Client: My target is a bacterial DUF559 domain-containing protein: MRYRRIRGTTPEIEAAARRLRANLTPAEATLWEALKGKQLDGFKFRCQHPVEQFILDFYCPSYKLVVEIDGEIHRDRQEYDQARTEKLETLGYRVIRFSNDEVIHNLGDVLERIRAQLRSP

The starting nanobody, numbered sequentially along its chain, is: QVQLVESGGGLVQPGGSLRLSCAASGSTFSVYSYGWYRQAPGEQRESVASMFNDGVTLYADSVKGRFTISRDNAKNTVALQMNSLKPEDTAVYYCHAFDIANKIFTFYWGQGTQVTVSS

In silico complex, binder last:
């Protein structure tokens, strides 16, 4: 294997992020409608944000807070999930995760838990 | 892990055509997305064309209308048809594969094939 990554951002990664923004899952769309436009306490969130080899579901730059909605997890992808979490934490990001069900059916609690992260350093 | 071997490079006059081919082996072909980068001496690699595994394509502005990427799932090959070639297209062309599963990118590269456009 000669080279696993060219550099941080490539046309392929940028195009993938644009495609994801155009085709959000129902849970992603639900949460994005509540976060976009600085609606949550004036904090800016970005949707489907590329960082290194990753595309983050939602990202608040001011707090380096990553919000992820867990879909069905492929059991044969556990190494990828661990590498993702480890890399992001090594880069100084904080990660909070919610299930699709939580976002769809309990959005108010999801937003309060995100707010708690934005108040806590 | 996918292995990639390019072929079809060579010397061609300006205005001519070449068809590059990339044979993929070692993994399930349909899982990956594929593309072509090129690198002229002393320059950084640049994206030329890519095709996602669902068929969506990207092209660099400098090659739109002249180059066409295609894939043949039955033969496990990816091709780059290059028409109306210009001296500026002279470079080593690399086939690459990428995987975007779980919003994580992994890239694999071939060894490259030289394309020279000169009279």
């Amino acid at each position: 294997m000669r080279y696993r990554r060219i550099r941080g951002t490539t046309p392929e990664i940028e195009a993938a992020a644009r495609r994801l923004r155009a085709n959000l899952t129902p849970a992603e769309a639900t949460l994005w409608e509540a976060l976009k436009g600085k609606q949550l306490d004036g904090f800016k969130f970005r949707c489907q944000h590329p960082v290194e080899q990753f595309i983050l579901d939602f990202y608040c730059p001011s707090y380096k807070l990553v919000v992820e909605i867990d879909g069905e997890i492929h059991r044969d992808r556990q190494e990828y999930d661990q590498a993702r979490t480890e890399k992001l934490e090594t880069l100084g990001y904080r990660v909070i995760r919610f299930s699709n069900d939580e976002v769809i059916h309990n959005l108010g609690d999801v937003l309060e838990r995100i707010r708690a992260q934005l108040r806590s350093p | 892990q996918v292995q990639l071997v390019e072929s079809g490079g060579g010397l061609v006059q300006p205005g001519g055509s070449l068809r590059l081919s990339c044979a993929a082996s070692g993994s399930t072909f349909s899982v990956y997305s594929y593309g072509w980068y090129r690198q002229a001496p002393g320059e950084q690699r640049e994206s030329v064309a890519s095709m996602f595994n669902d068929g969506v394509t990207l092209y660099a502005d400098s090659v739109k209308g002249r180059f066409t990427i295609s894939r043949d799932n039955a033969k496990n090959t990816v091709a780059l048809q290059m028409n109306s070639l210009k001296p500026e297209d002279t470079a080593v062309y690399y086939c690459h594969a990428f995987d975007i599963a779980n919003k994580i990118f992994t890239f694999y590269w071939g060894q490259g094939t030289q394309v020279t456009v000169s009279s």

How does it sit?

Consultant: Its CDR2 and framework face the target helix carrying E12 and R19, while CDR3 runs alongside target Q53 to I55. All structures and binding changes here are computed, not measured.

Client: Give me a call on the first round, K103->G with F107->H: keep, cut, or indifferent?

Consultant: Cut; predicted binding worsens. Binder K103 forms salt bridges with target E28 and D57, and F107 rests against target I13, both from CDR3. The variant has no reliable pose, and neither swap can be blamed alone.

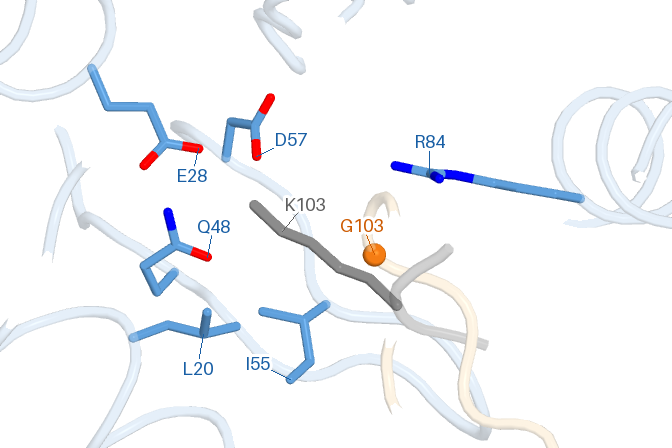
K103->G near target E28 and D57, with old side chains gray, new ones orange and target residues blue. The close-ups each come from a single predicted structure, whose polar contacts are dashed; the text goes by what most predictions agree on, which may be fewer bonds.

Client: Is binding enhanced by F98->Q?

Consultant: No, it is essentially unaltered in the model. This CDR3 ring leans on target E12, whereas glutamine only grazes E12 and I13, so the ring seems dispensable.

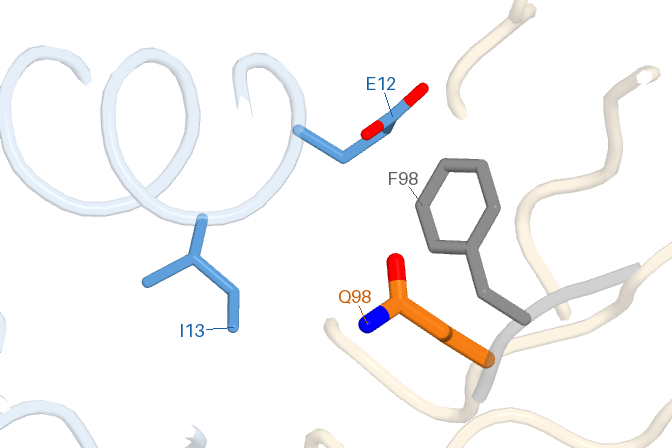
F98->Q beside target E12 and I13.

Client: Does V56->I with K103->S improve recognition?

Consultant: No, predicted recognition worsens sharply, with no dependable pose. V56 in CDR2 only brushes target R19, so I suspect the lost lysine, though the pair doesn't isolate it.

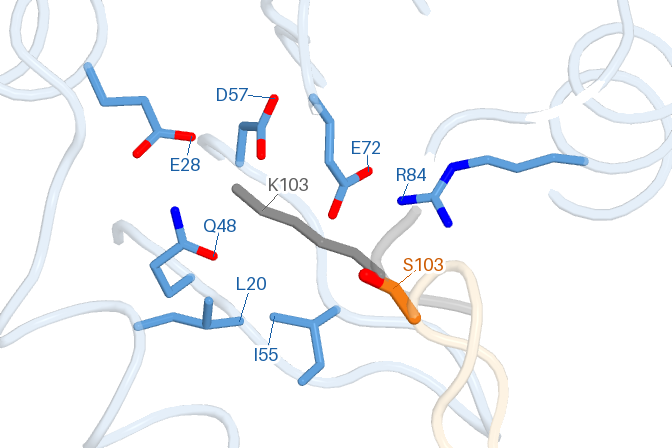
K103->S near target E28, Q48 and D57.

Client: Is I104->Y with F107->G deleterious?

Consultant: No, it is predicted to be neutral. The pose shifts: CDR3's I104 touches target F54 and Y80, tyrosine keeps only Y80, and glycine gives up I13. New contacts, such as binder I100 against target L20, may compensate.

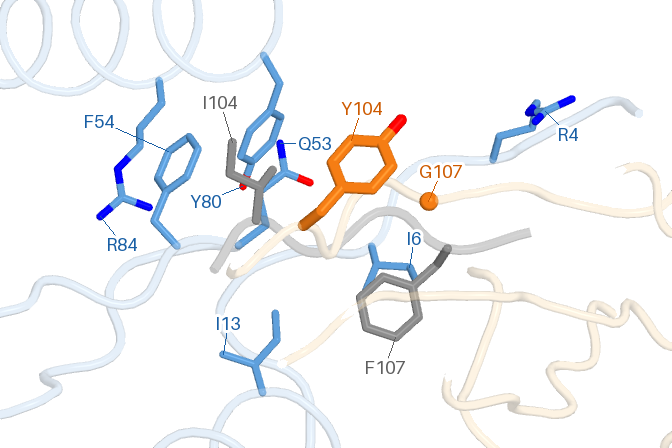
I104->Y and F107->G with target I13, F54 and Y80.

Client: I only have budget for improvements. Does S50->G with F98->Y qualify?

Consultant: It doesn't; computed binding is flat. Glycine loses the CDR2 serine's hydrogen bond to target E12, while tyrosine still meets E12. The binder shifts, bringing framework Q44 and R45 against target R7 and R4.

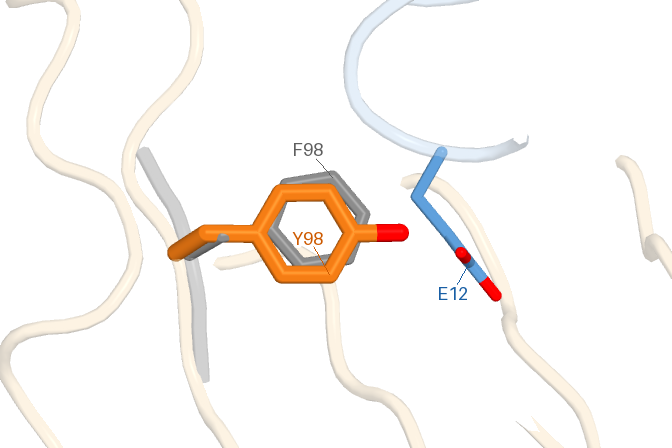
F98->Y at target E12, with the old binder laid onto the new pose.

Client: Is K103->R favourable?

Consultant: No, it is predicted to be unfavourable. Arginine keeps the charge, yet yields no trustworthy pose. Lysine also lies against target L20 and I55 and hydrogen-bonds to Q48, so its slimmer tip may matter.

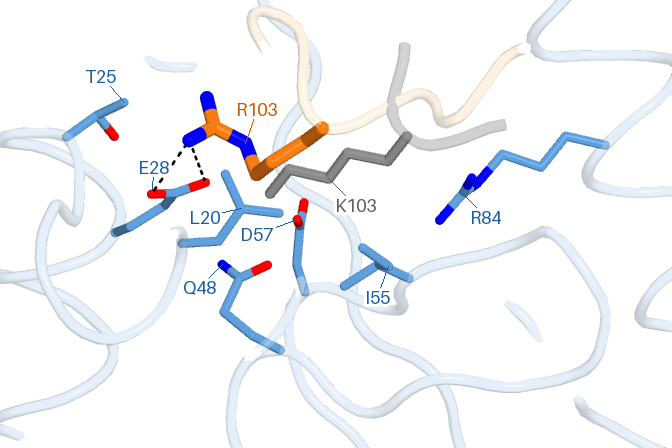
K103->R among target L20, E28, Q48 and D57.

Client: Keep or cut F105->A?

Consultant: Keep; predicted binding improves, making this the working design. The CDR3 phenylalanine touches target E12, I13, A16, Q53 and I55. Alanine retains just I13 and Q53, including the backbone hydrogen bond to Q53, and binder N102 gains a hydrogen bond to target R77. Perhaps less bulk lets the loop settle better.

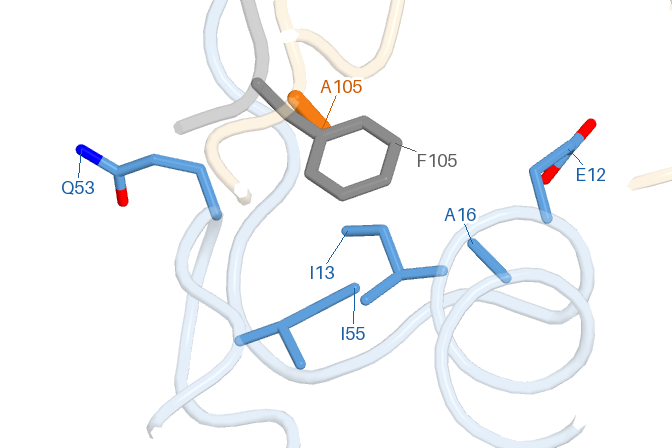
F105->A near target I13, A16, Q53 and I55.

Client: Does D54->N enhance binding?

Consultant: No, modelled binding is diminished. This CDR2 aspartate forms a salt bridge with target R19, which asparagine hardly reaches. Their shapes are similar, so charge is the likely difference.

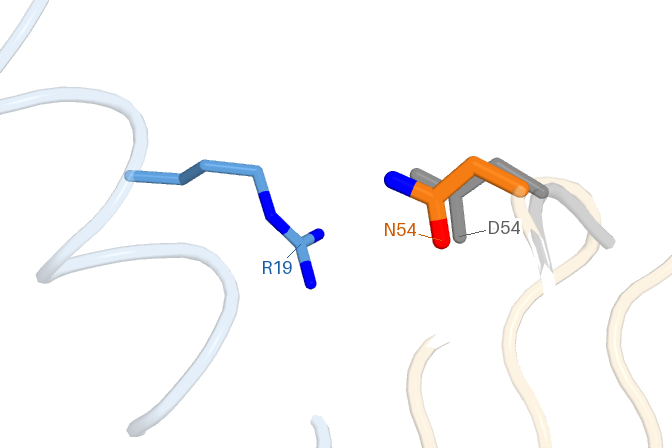
D54->N opposite target R19.

Client: Does K103->I with I104->T improve recognition?

Consultant: No, predicted recognition is far worse, and the pose is uncertain. Isoleucine cannot form lysine's salt bridges, and threonine offers less nonpolar surface to target F54 and Y80. Either could contribute.

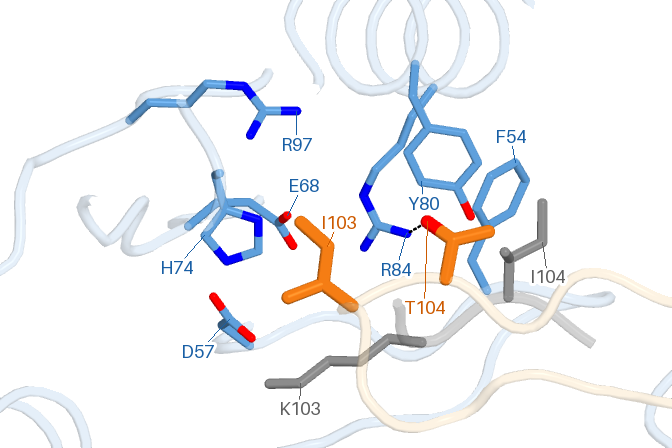
K103->I and I104->T near target F54, D57 and Y80.

Client: Is K103->A deleterious?

Consultant: Yes, severely so in the prediction, leaving no credible pose. Alanine has neither the reach nor the charge for target E28 and D57, and this time the loss traces to that position alone.

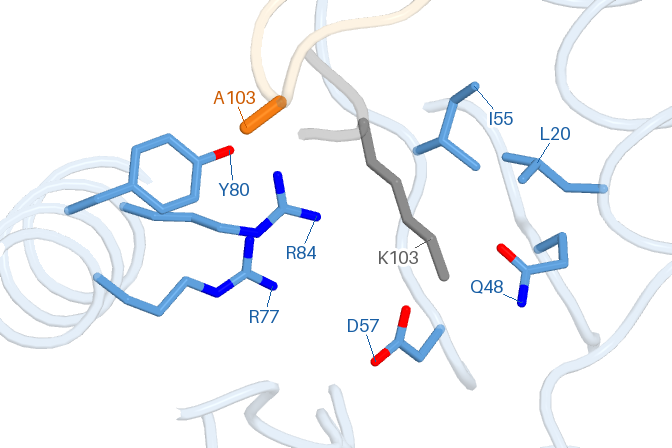
K103->A near target Q48, I55 and D57, laid onto the earlier design's pose.

Client: Does K103->R make my budget now that A105 is in place?

Consultant: It doesn't; predicted binding falls steeply. Arginine reproduces lysine's contacts here, although binder N102 loses its hydrogen bond to target R77. The contacts don't explain so large a drop.

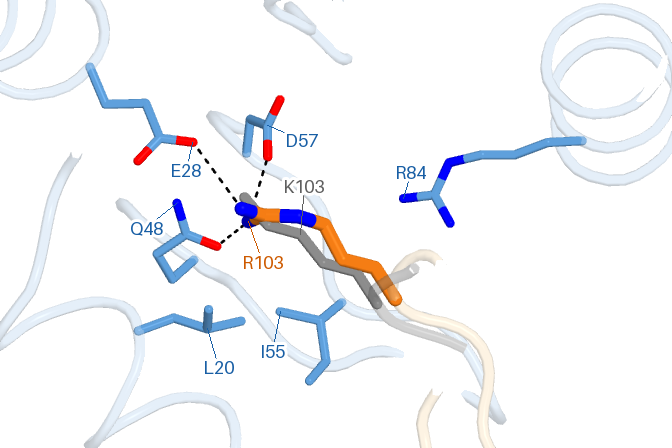
K103->R with target E28, Q48, I55 and D57.

Client: Is D54->N together with K103->R favourable?

Consultant: No, it is strongly unfavourable by prediction, and the binder cannot be placed with confidence. The swaps alter the partners of target R19, E28 and D57, and each also hurts alone.

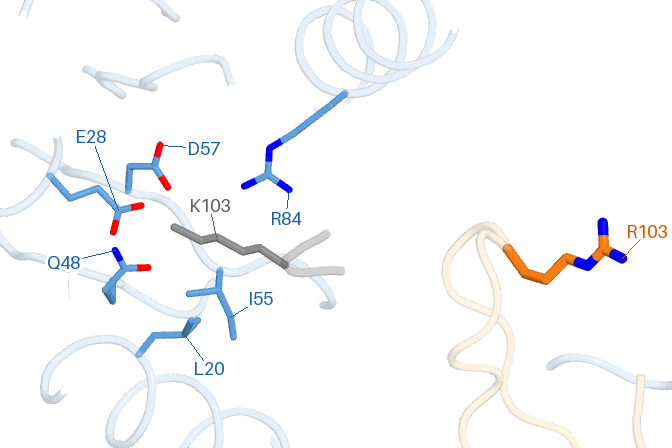
K103->R near target E28 and D57, laid onto the earlier design's pose.

Client: What's your call on F52->Y?

Consultant: Cut; computed binding worsens. This CDR2 ring covers target E12, A15 and R19. Tyrosine adds a hydrogen bond to E12's backbone, but binder S47 and L58 lose touch with target P11 and A15. Accommodating the hydroxyl may disturb the neighbours.

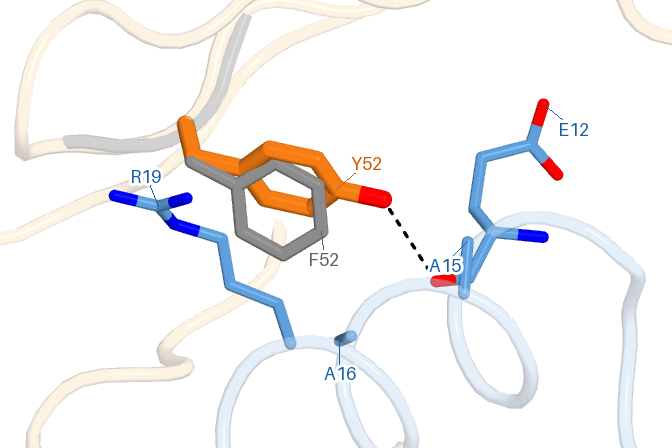
F52->Y by target E12, A15, A16 and R19, with the old binder laid onto the new pose.

Client: Is binding enhanced by I104->F?

Consultant: Yes, enhanced in the model, so F104 joins A105 in the working design. Phenylalanine gives up isoleucine's contact with target Y80 but keeps Q53 and F54, and binder A105 gains another hydrogen bond to Q53. A flat, nonpolar ring plausibly fits this edge of the target better.

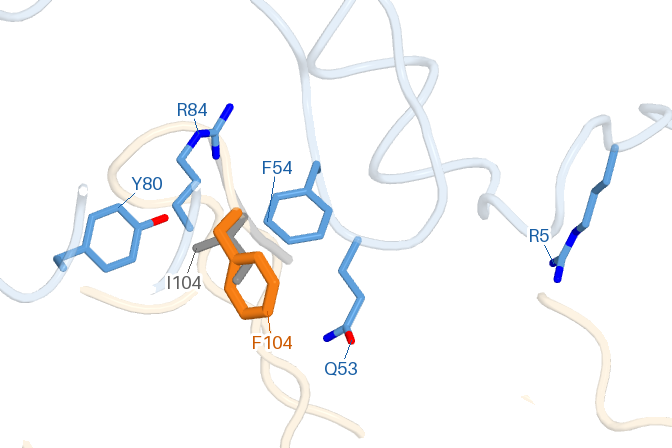
I104->F near target Q53, F54 and Y80.

Client: Does F98->Y with N102->L improve recognition?

Consultant: No, predicted recognition worsens. Tyrosine meets target E12 as phenylalanine does. Leucine stays against target R77 and Y80 but cannot make asparagine's hydrogen bond to R77. That is the likelier cause, though it isn't isolated.

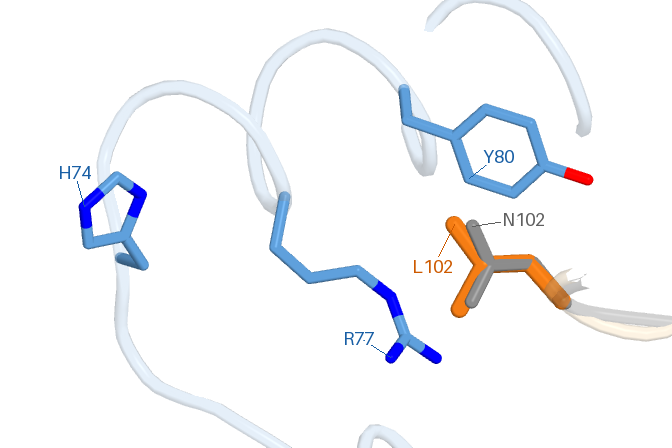
N102->L beside target R77 and Y80.

Client: Is F104->M deleterious?

Consultant: Yes, it is predicted to be. Methionine keeps target F54 but trades Q53 for Y80, and binder A105 loses its added hydrogen bond to Q53. A flexible chain may hold the loop less well than a ring.

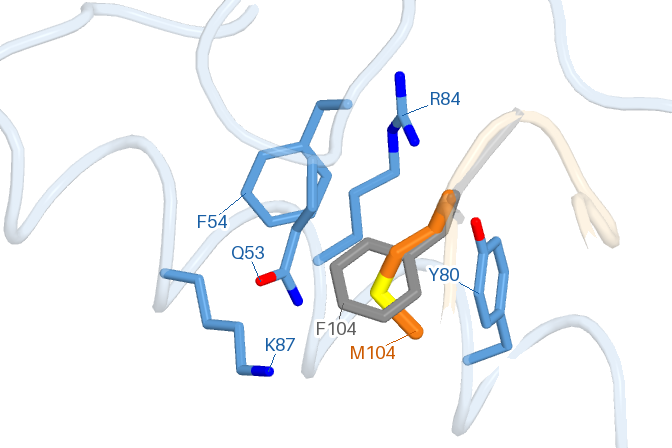
F104->M near target Q53, F54 and Y80.

Client: Does D54->E with L58->R earn a place in my budget?

Consultant: It doesn't; predicted binding drops heavily, with no reliable pose. Glutamate lengthens the partner of target R19, while arginine puts a bulky charge where CDR2's leucine nestles against target P11, E12 and A15. Their effects can't be separated.

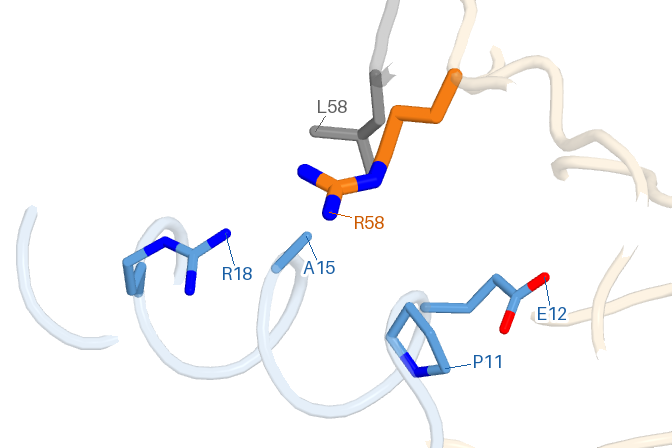
L58->R near target P11, E12, A15 and R18.

Client: Is F98->L with F107->Y favourable?

Consultant: Yes, the prediction is favourable, and both enter the working design. Leucine preserves contact with target E12. At binder position 107, a ring that simply touches E12 becomes one that hydrogen-bonds to target T10 and E12. Binder S47 gains a hydrogen bond to E12 as H96 loses one, and binder I100 now meets target I13 and I55. The hydroxyl looks useful, but the credit belongs to the pair.

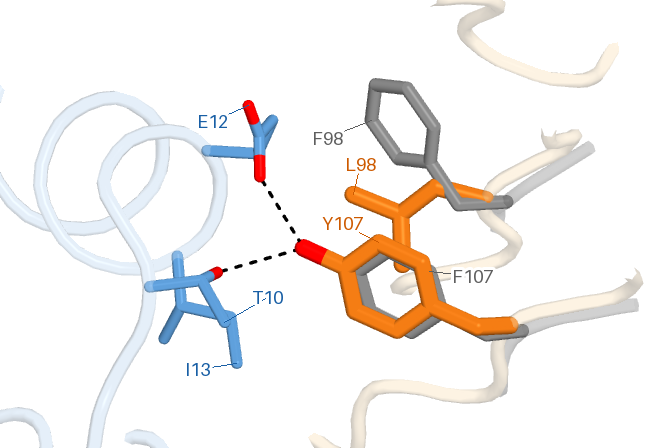
F98->L and F107->Y with target T10, E12 and I13.

Client: Which design is best overall?

Consultant: The one carrying F98->L, I104->F, F105->A and F107->Y, predicted to bind far better than the start, with a confidently modelled interface: QVQLVESGGGLVQPGGSLRLSCAASGSTFSVYSYGWYRQAPGEQRESVASMFNDGVTLYADSVKGRFTISRDNAKNTVALQMNSLKPEDTAVYYCHALDIANKFATYYWGQGTQVTVSS

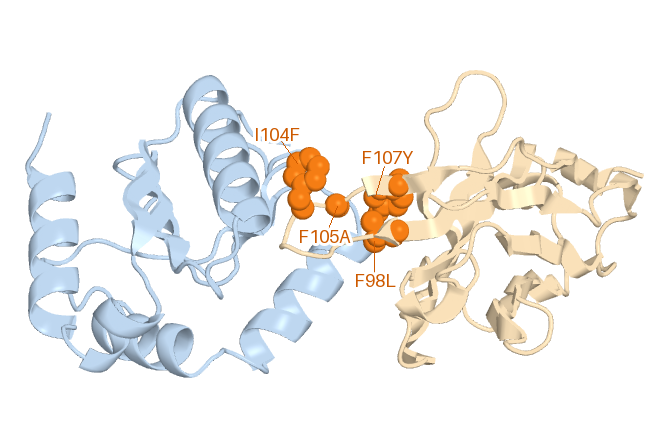
The final complex, with the target pale blue, the binder pale orange and changed side chains as orange spheres.

Client: So what does this target want from a binder?

Consultant: The predictions favor lysine at binder position 103, facing target E28 and D57, and aspartate at 54, facing target R19. They favor phenylalanine at 104 against target Q53 and F54, with a small alanine at 105 pairing its backbone with Q53.

Around target E12, they favor hydrogen bonds from binder Y37, S47, S50 and Y107, flanked by nonpolar F52, L58 and L98, though position 98 seems tolerant. Binder N102 appears worth keeping for target R77.

They argue against replacing K103, even with arginine, neutralizing D54, adding a hydroxyl to F52, or putting methionine at 104. Leucine at 102 and the combination of glutamate at 54 with arginine at 58 are also best avoided, on evidence from paired swaps only.